# Editing a nanobody against a 2Fe-2S ferredoxin-type protein

The target is a 2Fe-2S ferredoxin-type domain-containing protein from a Gammaproteobacteria bacterium.

Target sequence: MDGTFTVRLRKSGQTVEVGPDESILTALNRIGVHHPSSCWGGMCGVCLARVASGDPDHRDFILNERERQSKLIVLCCSRSLSPVLELDL

Starting nanobody, numbered sequentially along the chain: EVQLLESGGGLVQPGGSLRLSCAASGRNFRTYIMAWFRQAPGKERELVSEIYESGRTDYADSVKGRFTISRDNSKNTLYLQMNSLKPEDTAVYYCNALIEDRRRIRNYWGQGTLVTVSS

Structure prediction before any mutation:
Amino acid sequence: MDGTFTVRLRKSGQTVEVGPDESILTALNRIGVHHPSSCWGGMCGVCLARVASGDPDHRDFILNERERQSKLIVLCCSRSLSPVLELDL
Amino acid sequence: EVQLLESGGGLVQPGGSLRLSCAASGRNFRTYIMAWFRQAPGKERELVSEIYESGRTDYADSVKGRFTISRDNSKNTLYLQMNSLKPEDTAVYYCNALIEDRRRIRNYWGQGTLVTVSS
């Protein structure tokens, strides 16, 4: 079960709360931050971002362990274990 | 409510130095994610540098090697030492704090301090 967490867009300093019933990608779109999205199931890798800080909760079927250790996250399906997840966006 | 008060801005010649300060109110300053952002006229606000509770720091590529972020938890004060200043560094500099308060994440901004680098 998913709780709410905060995404910080590090380059701009904007924040958005991501609720339990929406993806990070949906929350970003809601505040007018549009990221490329062609695969809402976590299968294509188009909705990638680099994590600047925080602990991702990876739920995609695309990233291998090396990619996850390289601080990549799939925005359409993955969440956060930490209360703040900062993205290099 | 947390208040952030920047100071130290001014007019300086290229190659000069300035030290910005940001006095923060509130409890648990040590735990804040603190940052400096800047906004030049007609430009979007951009990250300059960020510092975490762990002491980890990150810098925009344009300022690496010239700027140093630091903080003094005993004085609730964030600093930005700016060396080798260039005209491109001219901007309003903003202090920012991202704070967990009562299980909520709050995003606070100062009013800004103007830095002008001009010959």
């Amino acid at each position: 079960m998913d709780g709410t967490f905060t995404v910080r867009l590090r380059k701009s300093g904007q924040t958005v709360e991501v609720g339990p019933d929406e993806s990070i990608l949906t929350a970003l779109n809601r505040i007018g931050v549009h990221h490329p999205s062609s695969c809402w199931g976590g299968m294509c890798g188009v909705c990638l971002a680099r994590v600047a800080s925080g602990d991702p909760d990876h739920r995609d079927f695309i990233l291998n362990e090396r990619e996850r250790q390289s601080k990549l996250i799939v925005l359409c399906c993955s969440r956060s274990l930490s209360p703040v997840l900062e993205l290099d966006l | 409510e947390v208040q952030l008060l920047e100071s130290g801005g001014g007019l300086v010649q290229p190659g000069g130095s300035l030290r910005l300060s940001c006095a923060a109110s509130g409890r648990n300053f040590r735990t804040y994610i603190m940052a400096w952002f800047r906004q030049a006229p007609g430009k979007e606000r951009e990250l300059v540098s960020e510092i975490y509770e762990s002491g980890r720091t990150d810098y925009a590529d344009s300022v690496k090697g010239r700027f140093t972020i630091s903080r003094d938890n005993s004085k609730n004060t964030l600093y930005l030492q700016m060396n080798s200043l260039k005209p491109e560094d001219t901007a309003v500099y903003y202090c920012n704090a991202l704070i967990e308060d009562r299980r909520r994440i709050r995003n606070y901004w100062g009013q800004g301090t103007l830095v002008t680098v001009s010959s």

All structures and effects on binding described here are computed estimates, not measurements.

(1) The first round applies Y52N, R56L and N107K to the starting nanobody, the initial baseline. In CDR2, Y52 hydrogen-bonds to target R10 and E86 and rests against target S53, while R56 bonds to the backbone of target A52. In CDR3, N107 bonds to the backbone of target G13 and lies against T15. The predicted interaction loses much of its strength. No reliable complex emerges, perhaps because three hydrogen-bonding residues change at once.

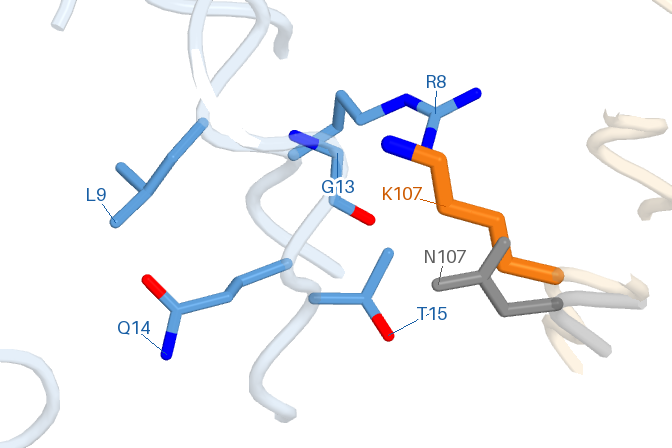
N107K overlaid on the baseline pose near target G13 and T15, with the old side chain gray, the new one orange and target residues blue. Throughout, dashed lines are the polar contacts of just the one model drawn; some don't hold up in repeat predictions, and the text doesn't count them.

(2) Y52D and R56G alter the same CDR2 pair, and L98A shortens a CDR3 leucine lying against target R8 and V84. Introduced into the binder, they give a severely compromised predicted affinity. The placement becomes uncertain; all three side chains shrink, which may leave too little surface against the target.

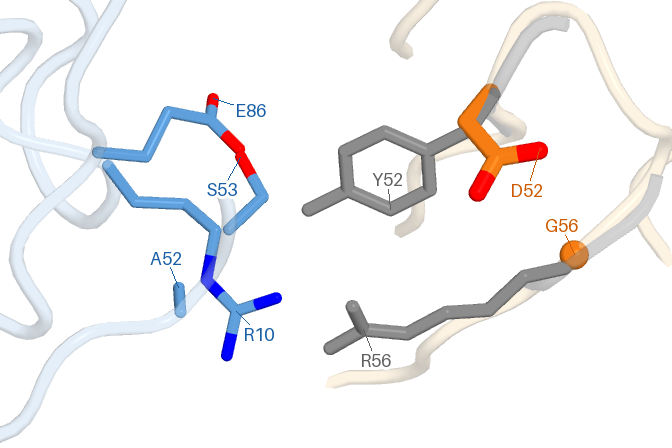
Y52D and R56G overlaid on the baseline pose near target R10, A52, S53 and E86.

(3) Y52D is next combined with I33T, at a CDR1 position without lasting contact, and D58E, which lengthens a CDR2 acid salt-bridged to target R10. Together they produce a large loss in predicted binding. There is no dependable structure to inspect, though aspartate at 52 could be repelled by target E86.

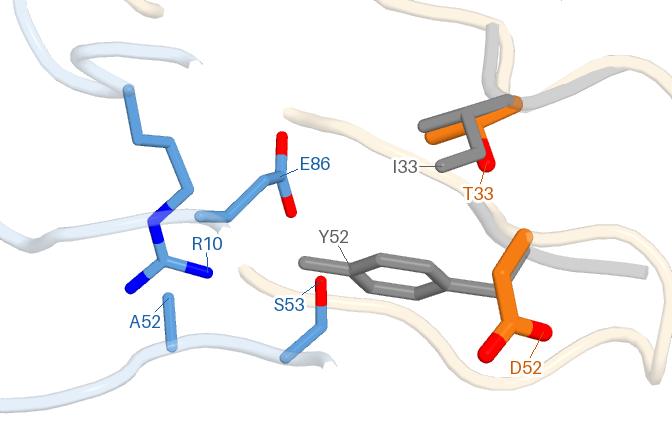
Y52D and I33T overlaid on the baseline pose near target R10, S53 and E86.

(4) R56V and N107F put hydrophobic groups in place of residues that bond to the target backbone at A52 and G13, respectively. With them, the binder is predicted to underperform the baseline by far. Its position is unresolved, and neither new side chain could supply the original hydrogen bond.

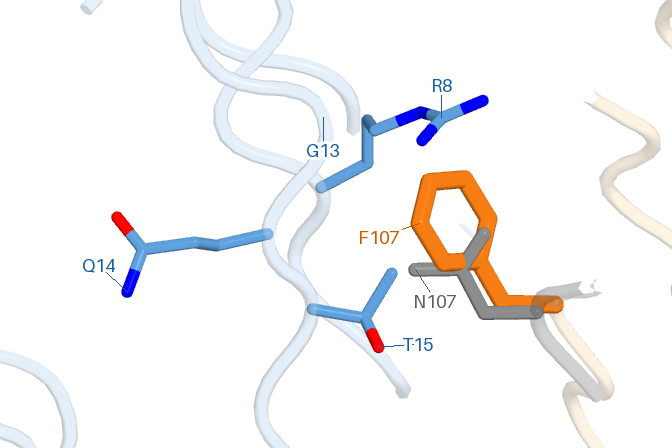
N107F overlaid on the baseline pose near target G13, Q14 and T15.

(5) L98E places an acid where leucine meets target R8 and V84, and N107T shortens the residue beside target G13 and T15. The variant is expected to lose much of its affinity. No convincing pose results, so any attraction to R8 apparently cannot offset the cost of the two edits.

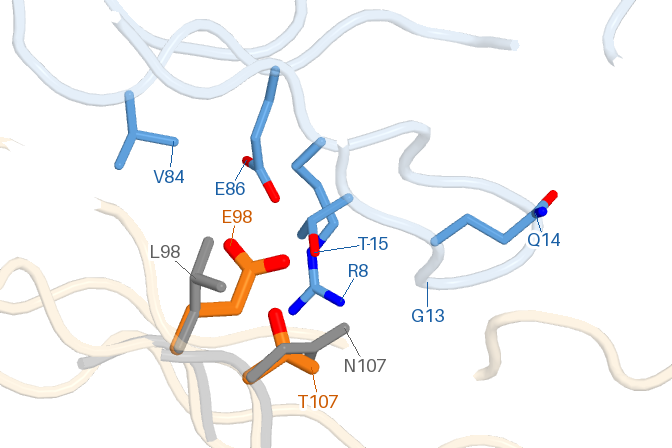
L98E and N107T overlaid on the baseline pose near target R8, G13, T15 and V84.

(6) Y52H and R56S change the CDR2 pair facing target R10, A52 and E86, while I105Q replaces a CDR3 isoleucine resting on target T6 and V84. The modelled interaction weakens greatly, and the binder finds no settled position. Glutamine may suit the nonpolar valine poorly, although the CDR2 edits could also be responsible.

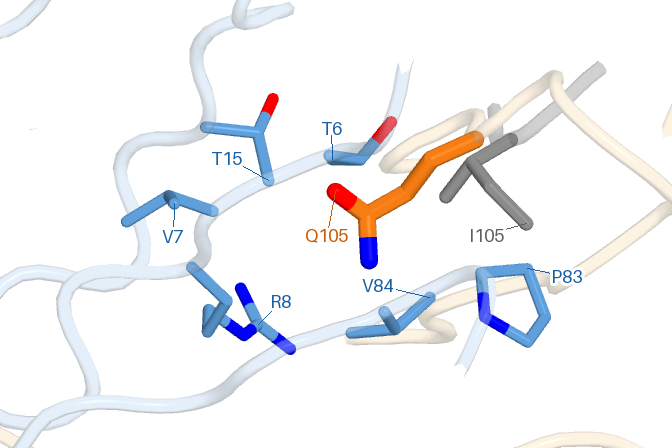
I105Q overlaid on the baseline pose near target T6, P83 and V84.

(7) T31I and E53D alter binder residues with no stable contact, and R56S removes an arginine that bonds to target A52 but lies near the similarly charged target R10. These edits give an improved predicted affinity and form the new baseline. None of the new residues holds a contact, but the interface shifts. Binder Y32, I33 and I105 gain packing on target V84, R8 and P83, respectively. Binder L47 loses its backbone bond to target K11, while Y52 loses its bond to target R10 and D58 its packing there. The added packing plausibly outweighs these losses.

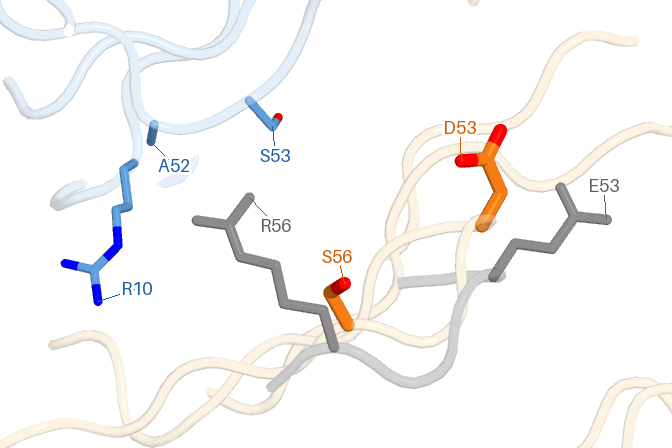
R56S and E53D near target R10, A52 and S53.

(8) Y32H replaces the CDR1 tyrosine now lying on target P83 and V84, and S56R returns arginine to a position currently out of contact. The pair produces a gain in predicted binding and is carried forward. H32 keeps the contact with V84, and R56 again bonds to the backbone of target A52. That bond may help, and its return argues against crediting the previous gain simply to removal of a positive charge.

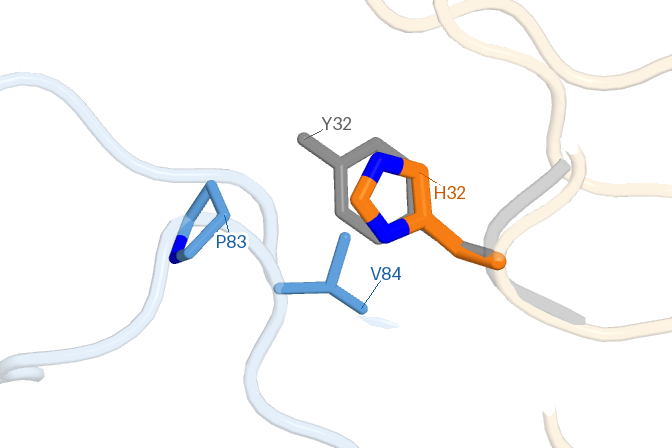
Y32H beside target P83 and V84.

(9) M34Q and D53E change binder residues that make no regular contact, while L98N replaces the leucine now touching target R8, T15 and V84. With these in place, the binder roughly matches the baseline in the prediction and is not retained. N98 hydrogen-bonds to R8, binder R104 gains a salt bridge to target E17, and I105 leaves target T6. Polar contacts seem to compensate for lost packing.

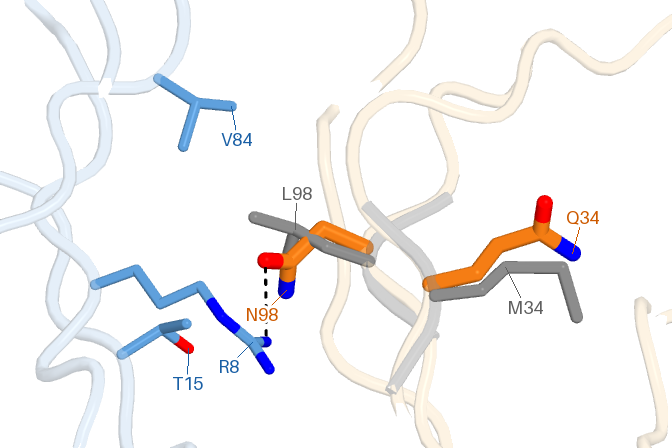
L98N and M34Q with target R8, T15 and V84.

(10) A35E and Y59Q replace residues that only graze target R8 and R10, respectively, and I105L reshapes the side chain on target T6, P83 and V84. The variant is predicted to lose affinity heavily, and no trustworthy pose remains. Crowding by the new glutamate or a poorer fit of leucine could contribute.

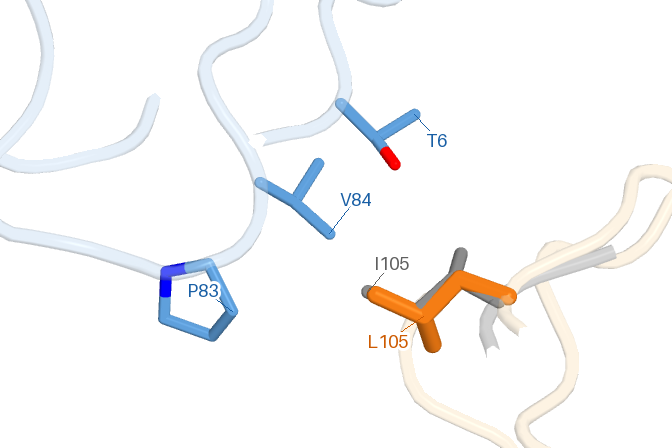
I105L overlaid on the baseline pose near target T6, P83 and V84.

(11) I33L changes a residue now against target R8 and E86, Y59R one that brushes target R10, and L98V the leucine on target R8, T15 and V84. The computed interaction keeps about the same strength, and the baseline stands. L33 retains R8, V98 retains R8 and V84, and R59 remains peripheral. Similar hydrophobic side chains appear to preserve the packing that matters.

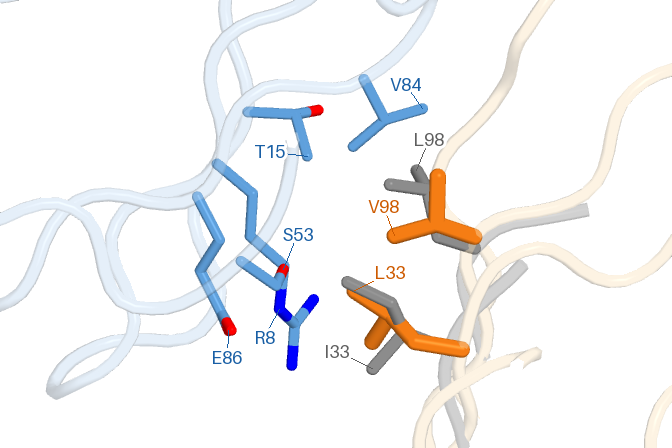
L98V and I33L near target R8, T15, V84 and E86.

(12) I33A trims the contact with target R8 and E86, Y52L replaces the tyrosine on target S53 and E86, and N107S shortens the partner of target G13 and T15. Predicted affinity is badly compromised. S107 preserves both contacts, but A33 loses its hold, and L52 only skims the surface, with no bond to E86. Binder E50 stops packing on target R10. These losses probably dominate, despite new salt bridges from binder E50 and R104 to target R8 and E17.

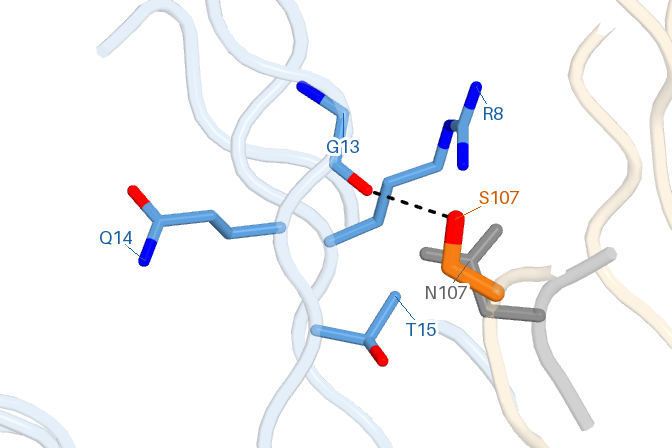
N107S near target G13, Q14 and T15.

(13) I33R introduces a positive charge where isoleucine meets target R8 and E86. It comes with Y52S, at the contact with target S53 and E86, and R56L, at the bond to target A52. The edits produce a steep loss in modelled binding and leave the complex ill defined. Repulsion between R33 and target R8 is one possible cause.

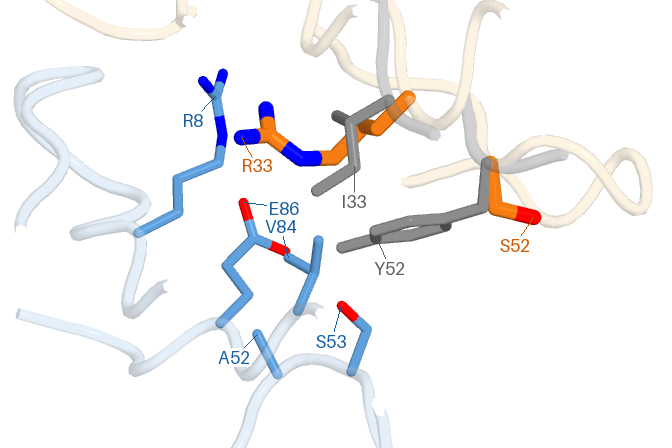
I33R and Y52S overlaid on the baseline pose near target R8, S53 and E86.

(14) Y52G removes the ring against target S53 and E86, L98M alters the contact with target R8, T15 and V84, and I105T the contact with target T6, P83 and V84. The resulting binder is predicted to underperform the baseline. M98 keeps all three partners, but G52 has none, T105 makes only glancing contact, and binder E50 loses its salt bridge to target R10. The changes at 52 and 105 therefore seem the likelier causes.

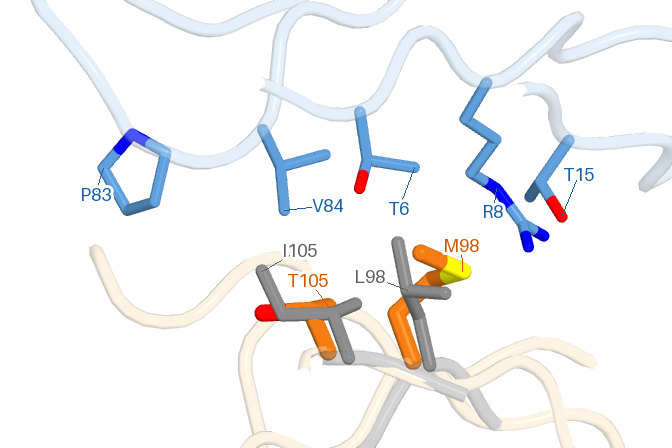
L98M and I105T near target T6, R8, T15, P83 and V84.

(15) Y52T shortens the residue on target S53 and E86, D53E alters a binder position out of contact, and L98N replaces the leucine on target R8, T15 and V84. The variant is expected to gain affinity and becomes the baseline. T52 only brushes S53, while N98 hydrogen-bonds to R8. Binder H32 and F37 gain packing on target P83 and K11, and I105 leaves target T6. Round 9 shared D53E and L98N without a gain, which points tentatively to Y52T, perhaps through a slight reseating of the binder. That variant also carried M34Q, so the comparison is imperfect.

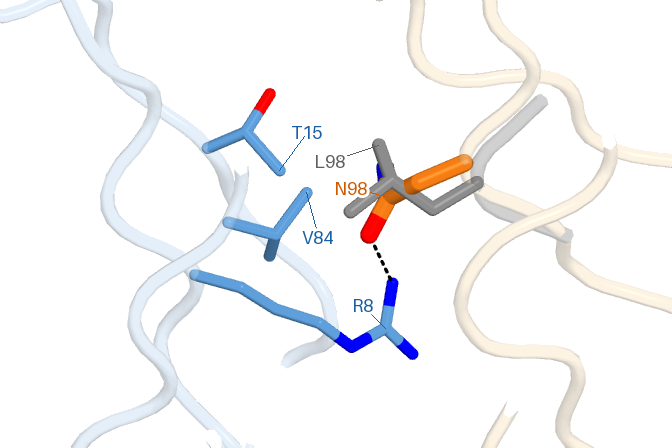
L98N near target R8, T15 and V84.

(16) R56D reverses the charge of a residue now without steady contact, N98D makes the partner of target R8 acidic, and N107G removes the side chain at target G13 and T15. The predicted interaction loses strength drastically, with no credible pose. As in round 5, an acid at 98 accompanies an edit at 107, so their effects cannot be separated.

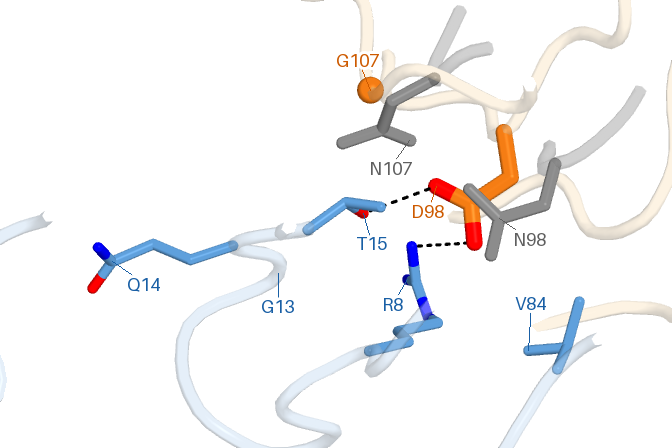
N98D and N107G overlaid on the baseline pose near target R8, G13 and T15.

(17) M34Q changes a binder residue with no persistent contact, and Y59F removes the hydroxyl from a tyrosine that grazes target R10. Predicted affinity is essentially conserved, and the baseline is kept. Neither new residue engages the target, consistent with both positions being peripheral.

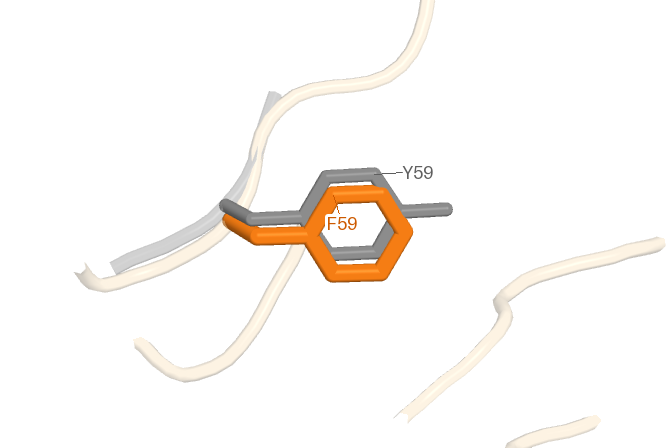
Y59F, with no target residue close enough to be drawn.

The best design overall comes from round 15. It differs from the start by T31I, Y32H, Y52T and L98N, and is predicted to bind far better, with a confidently modelled interface.

Final sequence: EVQLLESGGGLVQPGGSLRLSCAASGRNFRIHIMAWFRQAPGKERELVSEITESGRTDYADSVKGRFTISRDNSKNTLYLQMNSLKPEDTAVYYCNANIEDRRRIRNYWGQGTLVTVSS

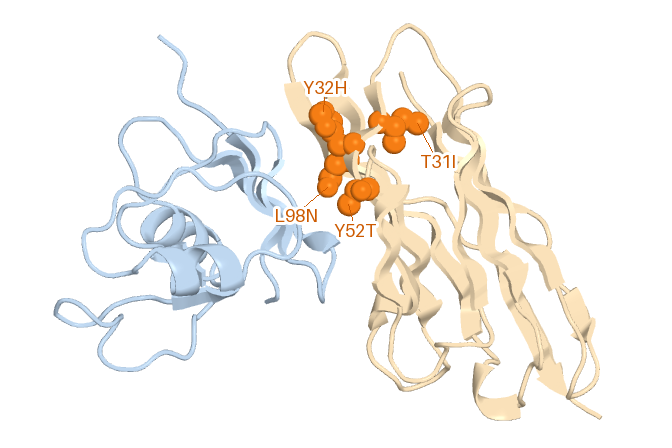
The final complex, with the target pale blue, the binder pale orange and side chains that differ from the start as orange spheres.

The predictions favor a binder that gives the target's two arginines different partners. Target R10 pairs with the acids E50 and D58 and rests against L47. Target R8 takes hydrogen bonds from the neutral amides N96 and N98 and packing from I33, although medium-sized hydrophobic residues also serve at 98. Target P83 and V84 are covered by the H32 ring and branched I105. Along target K11 to G13, the framework aromatics F37 and W109 provide packing, while N107 bonds to the G13 backbone and rests on T15. Position 52 accommodates tyrosine or threonine, and positions 34 and 59 tolerate some change.

The predictions discourage small or positively charged residues at 33, acids at 52 or 98, and replacement of I105 or N107. Each was tested only alongside other edits, so these cautions are provisional.